Scientist: The target is a putative restriction endonuclease domain-containing protein from the Terrabacteria group.

Target sequence: MSWGDRRPDISRSGDRRDRIRHPGDRRDRSMATQTAQQQLYSVEEYLELETRASERHEYSNGAIIPMAGGSPRHNRIKVNLIVALGVALQDTPYQVFDSDQRLWIRETRTFTYADVVVVREPIITADHDTTAITNPKLIVEVLSDSTGNDDRSQKFVTYRSLPSVQDYLLIEQNSVQVEQYMKQGDRHGLLAIHGDRHATIPLASIPVEMAIADLYHRL

Starting minibinder sequence: MAKFDREGGKLLIAELKITDDKEDLRESLEFVKEVYEEVKRRFEESGEEFFRNILRVLERMRRILRRLI

Modelled complex:
Amino acid sequence: MSWGDRRPDISRSGDRRDRIRHPGDRRDRSMATQTAQQQLYSVEEYLELETRASERHEYSNGAIIPMAGGSPRHNRIKVNLIVALGVALQDTPYQVFDSDQRLWIRETRTFTYADVVVVREPIITADHDTTAITNPKLIVEVLSDSTGNDDRSQKFVTYRSLPSVQDYLLIEQNSVQVEQYMKQGDRHGLLAIHGDRHATIPLASIPVEMAIADLYHRL
Amino acid sequence: MAKFDREGGKLLIAELKITDDKEDLRESLEFVKEVYEEVKRRFEESGEEFFRNILRVLERMRRILRRLI
Repeated sequence: MSWGDRRPDISRSGDRRDRIRHPGDRRDRSMATQTAQQQLYSVEEYLELETRASERHEYSNGAIIPMAGGSPRHNRIKVNLIVALGVALQDTPYQVFDSDQRLWIRETRTFTYADVVVVREPIITADHDTTAITNPKLIVEVLSDSTGNDDRSQKFVTYRSLPSVQDYLLIEQNSVQVEQYMKQGDRHGLLAIHGDRHATIPLASIPVEMAIADLYHRL
Repeated sequence: MAKFDREGGKLLIAELKITDDKEDLRESLEFVKEVYEEVKRRFEESGEEFFRNILRVLERMRRILRRLI
């Protein structure tokens, strides 16, 4: 009997105890350079490994990258946002997804899991992975203490390459700050940096004005 | 094209051209450098953490633009 999911190309194995094998040894930061970690994986290899993995991994053009967990504060901001969006978008064609939802970005050959994603119906999945969404309108990341500058720069480039993305938000966990990248037409975008707890953020991607205080509720 | 909220709110808005066109990217890089110097001046005058955080965002944006050029 199938997993109750009628997708013909995907079935769960039902066993999550297998661990994804990480290429190379990460015991030494100097060994994490290009010369120290040489093994690359195909998309098909990543998907097979990720299906059996007990923890999430990102994929970037052959590299498999483990994901760190979030702090309690990071997770509370994420929950506050999901609640606010779920209420605001009720009975609309916009659907809210949490960080277990995989995205596929063809332009950078990337599989990733953003903290919060909003998609306008219909949801379009990848040809080679029907569990990965390809058409998000809004992507939100809640910044962690472990997020490096190179990772933030790469994520900006990756998410901007998606034609569907109209807003990309970066939310600071340790201060009231929301960084917003908003597409305007073909050639322009706005960078807005919001630091006022009492302000709202107008979004171009979805029919919501987001209250900054709601993100940081009881924090 | 950069605006700061003069009525007491903490807000920066900057219009950027981040495209496949190298000339657009160079224009945006020069603009980000100009905004950086203005924000640095405001931070030096006020000491407010908001401006320090903007400087970090602008440093990241300069790095992105240089890589794309």

Colleague: All the structures and binding changes here are computed predictions, not measurements.

Scientist: What does Lys10Ile + Glu15Tyr do to the starting binder?

Colleague: Predicted affinity is far lower. Binder Lys10 has a backbone hydrogen bond to target Gly195, which Ile10 loses. On the binder's strand, Glu15 rests against target His188 and Leu190, while Tyr15 keeps only Leu190. Either loss could matter. The starting design remains the template, the best so far and the basis for new substitutions.

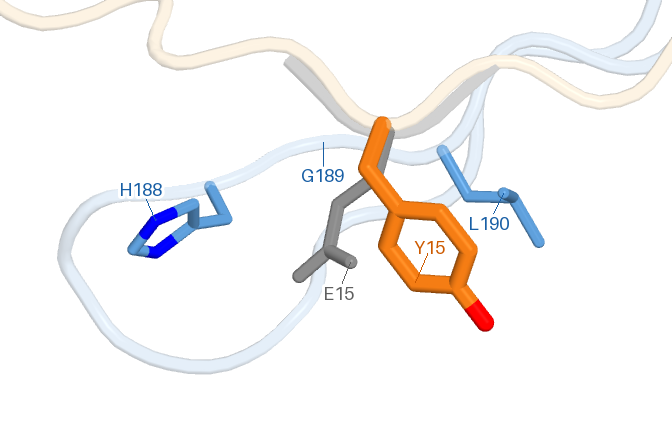
Glu15Tyr beside target His188 and Leu190, with the old side chain gray, the new one orange and target residues blue. Only one of the repeated predictions is pictured each time, with dashes for its possible hydrogen bonds; the text follows the consensus of the predictions, so the two can differ.

Scientist: How about Leu12Tyr + Ile54Tyr?

Colleague: Computed binding goes down sharply. Binder Leu12 lies against target Ile193 and hydrogen-bonds to its backbone; Tyr12 gives up both, touching target Leu190 and Ala192 instead. Tyr54, in the binder's second helix, still meets Ile193, so disturbed strand pairing is a plausible cause.

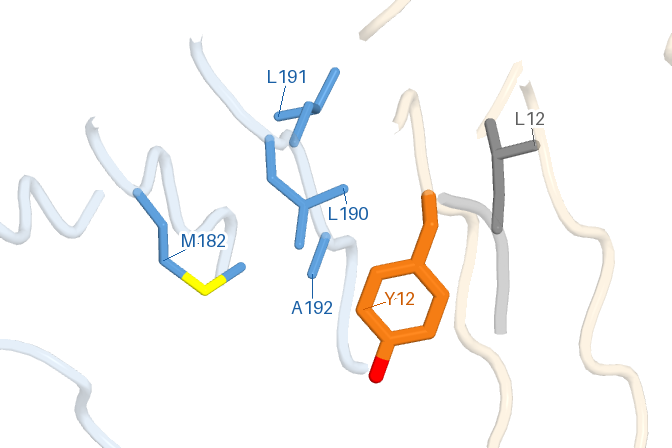
Leu12Tyr near target Leu190 and Ala192, with the old binder laid onto the new pose.

Scientist: And Glu15Thr + Lys17Met, both on the strand?

Colleague: Predicted affinity is essentially unchanged, so the template stays. Thr15 keeps target His188 but loses Leu190, and Met17 sits against His188 as lysine did. Neither original charge appears essential.

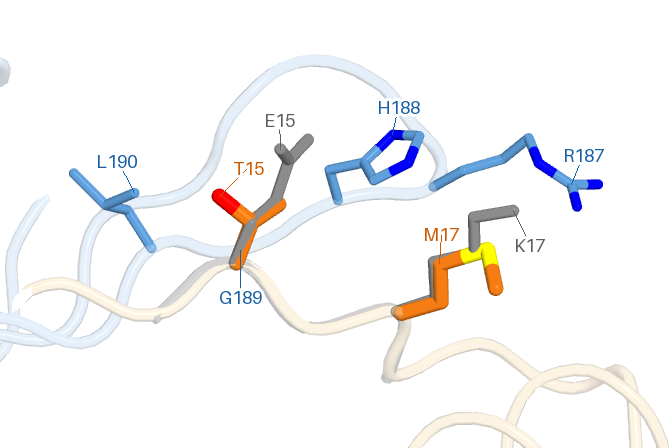
Glu15Thr + Lys17Met beside target Arg187, His188 and Leu190.

Scientist: What happens with Glu15Arg + Asn53Gly?

Colleague: It scores above the template and replaces it. Arg15 retains target His188 and Leu190, and its long side chain, rich in hydrogen-bond donors, bonds to target Gln184 and His188. Gly53, in the second helix, gives up asparagine's hydrogen bond to target Gln177. Binder Ile18 also gains a backbone bond to target Arg187. The new bonds may explain the gain, though this round doesn't separate the substitutions.

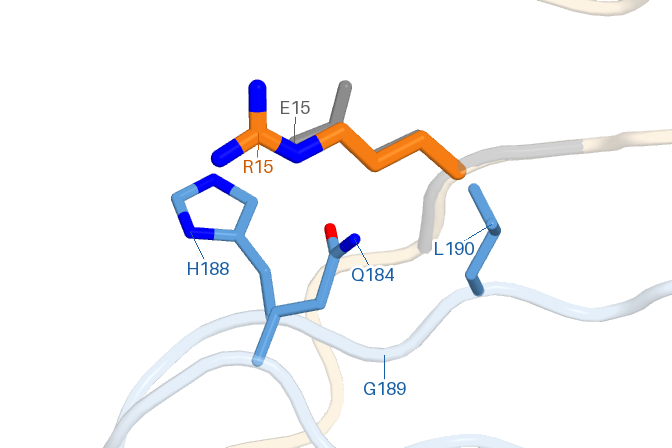
Glu15Arg with target Gln184, His188 and Leu190.

Scientist: On that template, what about Leu12Asn + Arg15Tyr + Ile54Met?

Colleague: Predicted affinity decreases greatly. Polar Asn12 loses leucine's hold on target Ile193, including the backbone bond. Tyr15 lacks arginine's hydrogen bonds, and Met54 leaves Ile193 to graze target Gln177. A hydrophobic patch and a polar anchor seem to suffer together.

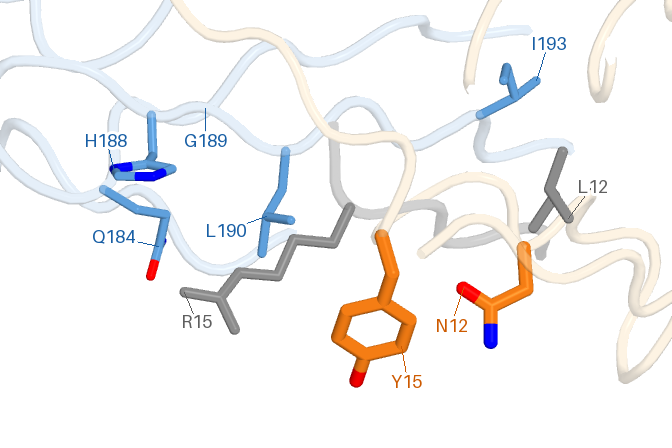
Leu12Asn + Arg15Tyr near target Gln184, His188, Leu190 and Ile193.

Scientist: How does Leu16Val + Ile18Leu + Leu68Met fare?

Colleague: It scores far below the template, and the binder shifts position. The shorter Val16 keeps its backbone bond to target Gly189 but no longer reaches Leu191. In the binder's loop, Leu18 keeps target Phe156 but loses Arg160 and Tyr181, while Met68 comes away from target Val157. All three remain hydrophobic, suggesting that shape matters here.

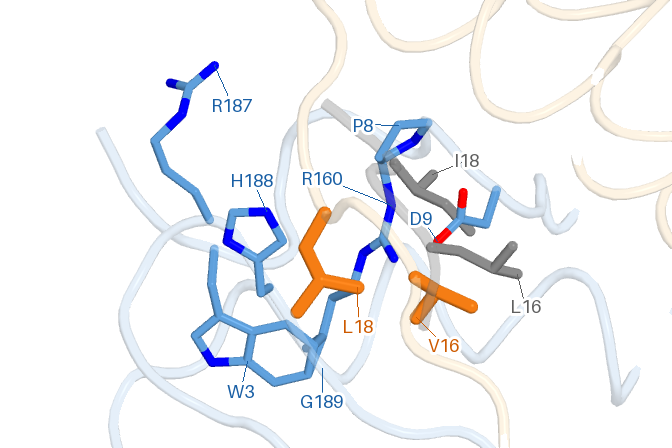
Leu16Val + Ile18Leu near target Arg160, Arg187 and Gly189, with the old binder laid onto the new pose.

Scientist: What about Arg60Leu + Ile64Met in the second helix?

Colleague: Computed binding goes down. Binder Arg60 sits near the like charge of target Arg152 but forms a salt bridge with target Glu179. Leucine removes both interactions, and the bridge may be worth more than the repulsion costs. Met64 keeps isoleucine's contacts with target Ser153 and Phe156, though it could share the blame.

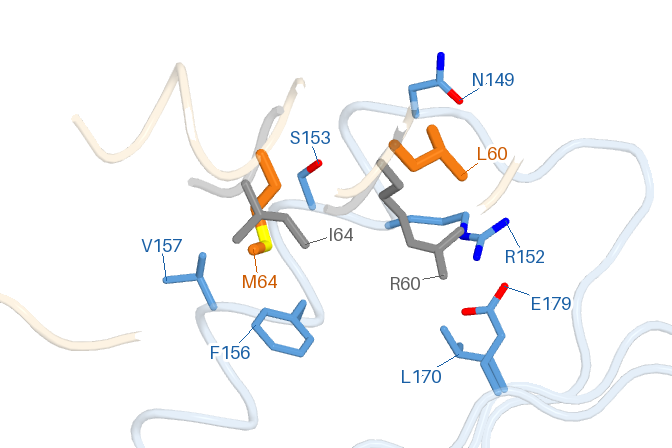
Arg60Leu + Ile64Met among target Arg152, Ser153, Phe156 and Glu179.

Scientist: And Leu16Met + Gly53Lys + Ile54Leu?

Colleague: Predicted affinity is much lower. Met16 keeps the backbone bond but loses target Leu191, and binder Ile18 loses target Phe156. Lys53 adds a hydrogen bond to target Ser175, and Leu54 still meets target Ile193. Looser hydrophobic packing near the strand's end may outweigh the added bond.

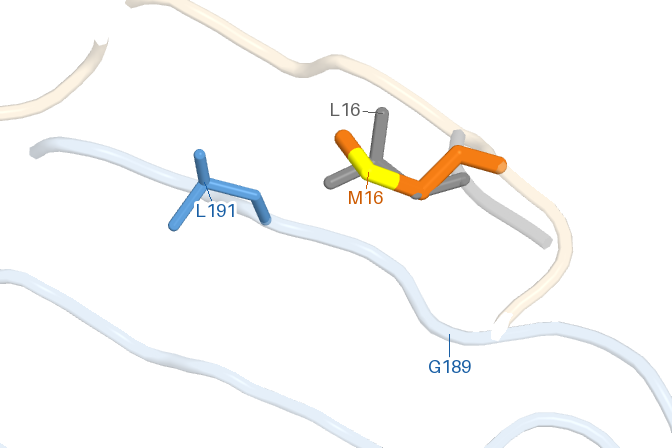
Leu16Met beside target Gly189 and Leu191.

Scientist: What comes of Ile18Val + Ile54Ala + Met61Trp?

Colleague: Predicted affinity increases, making this the new template. Where Met61 touched target Phe156, Trp61 spans Phe156, Tyr181 and Leu191 and hydrogen-bonds to target Glu179. Its broad ring with an NH seems suited to a hydrophobic patch with an acidic edge. Val18 stays against target Arg160 and Tyr181 but leaves Phe156, and Ala54 only brushes target Ile193. Binder Asp20 gains a salt bridge to Arg160. The smaller residues may make room for tryptophan, but the credit belongs to the combination.

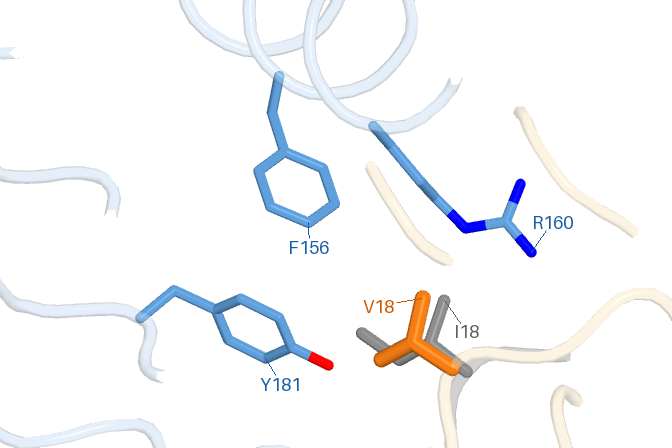
Ile18Val with target Phe156, Arg160 and Tyr181.

Scientist: With those carried forward, what does Ile13Ala + Ile64Val do?

Colleague: Computed binding holds about level, and the template stays. Ile13 rested on target Leu190, which Ala13 scarcely reaches, while Val64 preserves contact with target Ser153 and Phe156. Both positions appear to tolerate trimming.

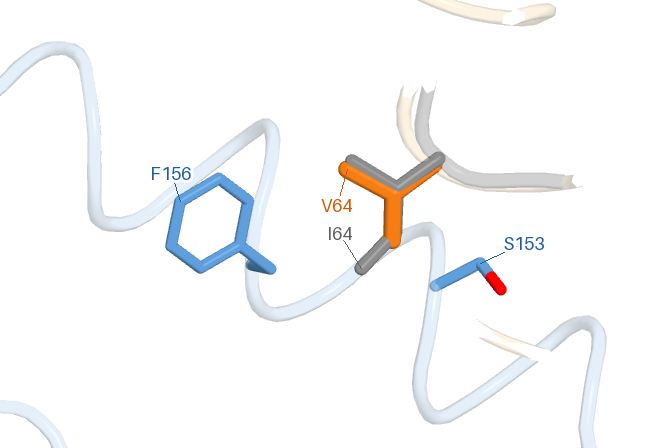
Ile64Val beside target Ser153 and Phe156.

Scientist: How about Ile13Val + Leu16Lys + Val18Ser?

Colleague: Computed binding goes down steeply, and the binder sits differently. Val13 makes a backbone bond to target Leu191, but Lys16 loses target Gly189 and Leu191. Ser18 trades packing against target Arg160 and Tyr181 for a backbone hydrogen bond with Arg187. Charged or polar groups probably suit these two packing sites poorly.

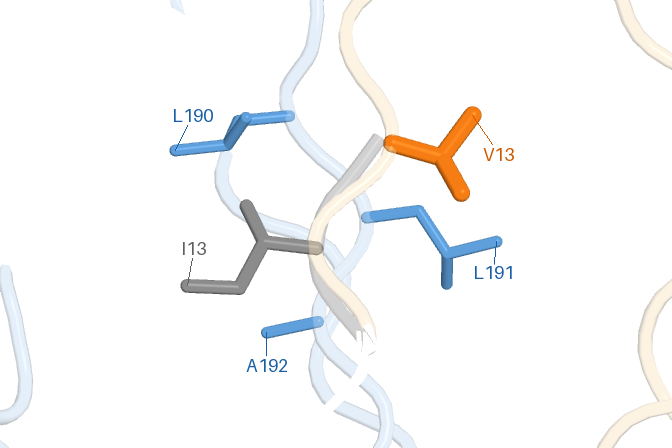
Ile13Val beside target Leu190, Leu191 and Ala192.

Scientist: And Ala14Leu + Leu58Tyr + Arg63Gln?

Colleague: It scores about the same as the template, which is kept. Leu14 preserves the backbone bond to target Leu191. Tyr58 settles against target Leu191 and Ile193, where leucine made little contact, and Gln63 exchanges contact with target Asn149 for a hydrogen bond to Ser153. The contacts don't explain why the extra packing brings no gain.

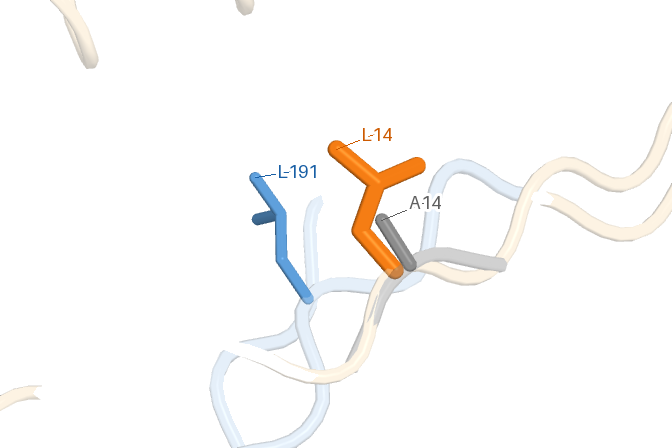
Ala14Leu next to target Leu191.

Scientist: What about Leu12Phe + Arg15Phe?

Colleague: Predicted affinity is lower. Phe12 retains both of leucine's interactions with target Ile193. Phe15 keeps target Leu190 but loses His188 and the hydrogen bond to Gln184, which its ring cannot supply. That points toward position 15, without isolating it.

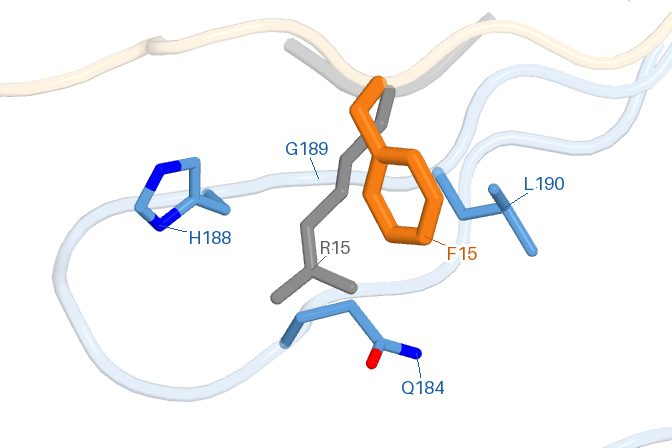
Arg15Phe with target Gln184, His188 and Leu190.

Scientist: How does Asp24Glu + Phe50Met compare?

Colleague: It scores below the template. Glu24, in the binder's first helix, preserves the salt bridge to target Arg187. Phe50, in the second, lay against target Ile193 and Gly195, whereas Met50 only skims the surface, and binder Lys10 loses its backbone bond to Gly195. The ring may help seat this end of the interface.

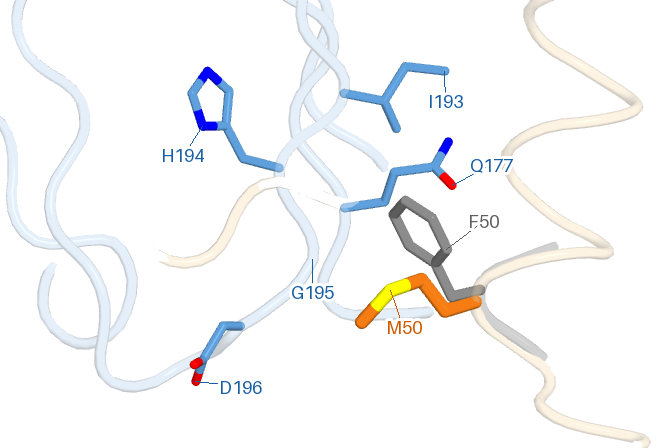
Phe50Met near target Gln177, Ile193 and Gly195.

Scientist: And Lys10Met + Ala14Arg?

Colleague: Predicted affinity decreases. Met10 and Arg14 touch target His194 and Leu190, respectively, but lose the backbone bonds to Gly195 and Leu191. Binder Gly9 and Leu11 take over the bonds of positions 10 and 12, suggesting that the strand slips by one residue into a poorer alignment.

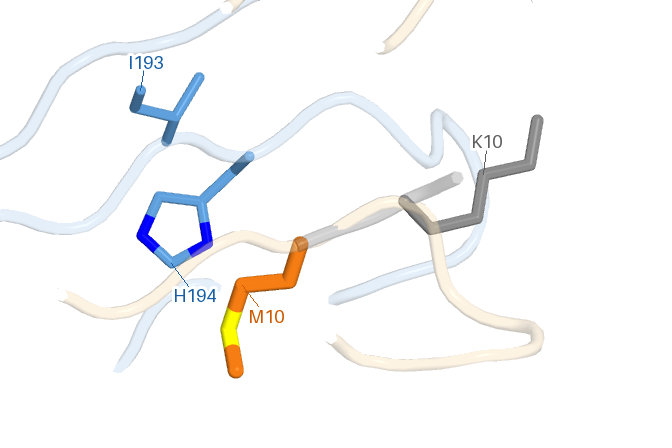
Lys10Met near target Ile193 and His194, with the old binder laid onto the new pose.

Scientist: What does Arg60Trp + Trp61Phe + Ile64Leu give?

Colleague: Computed binding goes down. Trp60 spreads across the target helix and hydrogen-bonds to its Ser153, while Phe61 and Leu64 keep their predecessors' packing partners. However, target Glu179 loses both the salt bridge from Arg60 and the hydrogen bond from Trp61. Added surface contact apparently cannot replace them.

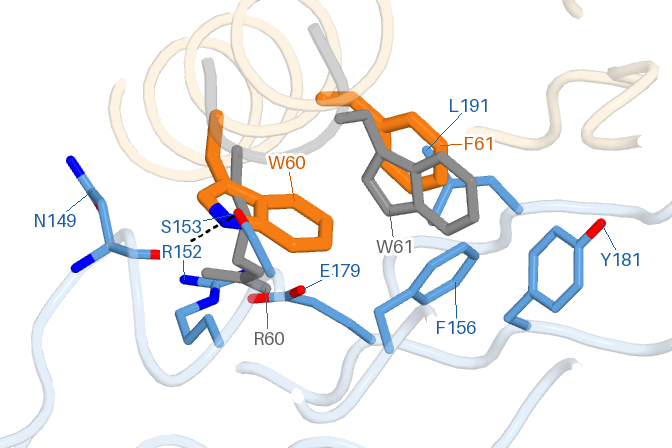
Arg60Trp + Trp61Phe among target Ser153, Phe156, Glu179 and Tyr181.

Scientist: How about Asp24Gln + Arg56His + Trp61Ile?

Colleague: Predicted affinity is far lower. Neutral Gln24 loses the salt bridge to target Arg187, and the smaller Ile61 reaches only target Tyr181. His56 makes no lasting contact, but Arg56 merely grazed target Glu172, so the other two substitutions are likelier causes.

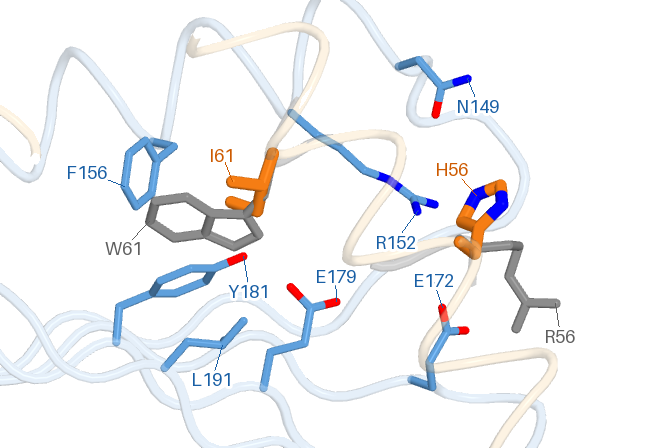
Arg56His + Trp61Ile near target Phe156, Glu172, Glu179 and Tyr181.

Scientist: Which design is best overall?

Colleague: The one carrying Glu15Arg + Ile18Val + Asn53Gly + Ile54Ala + Met61Trp. Its predicted affinity is far higher than the starting binder's, and its interface is modelled with confidence.

Final sequence: MAKFDREGGKLLIARLKVTDDKEDLRESLEFVKEVYEEVKRRFEESGEEFFRGALRVLERWRRILRRLI

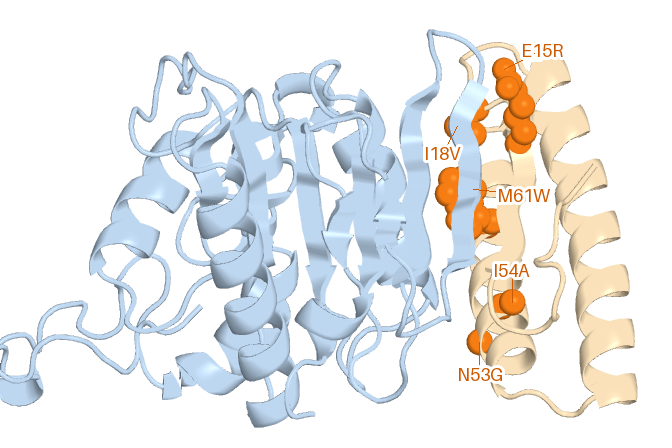
The final complex, with the target pale blue, the binder pale orange and side chains that differ from the start as orange spheres.

Scientist: So what does this target want from a binder?

Colleague: The predictions favor an aligned strand, with binder positions 10, 12, 14 and 16 backbone-bonded to target Gly195, Ile193, Leu191 and Gly189. They favor leucines at 12 and 16, arginine at 15 reaching target Gln184, and valine or isoleucine at 18.

In the binder's second helix, they favor Phe50 over target Ile193, Trp61 across target Phe156, Tyr181 and Leu191, and both Arg60 and Trp61 engaging target Glu179. Acidic binder residues at 20 and 24 complement target Arg160 and Arg187. Small residues fit at binder positions 53 and 54, and positions 13, 17, 58, 63 and 64 tolerate some change.

The predictions argue against aromatics at 15, polar replacements at 12, 16 or 18, shifting the strand, and trading the bonds to target Glu179 for bulk. Since every round combines substitutions, these preferences remain inferences.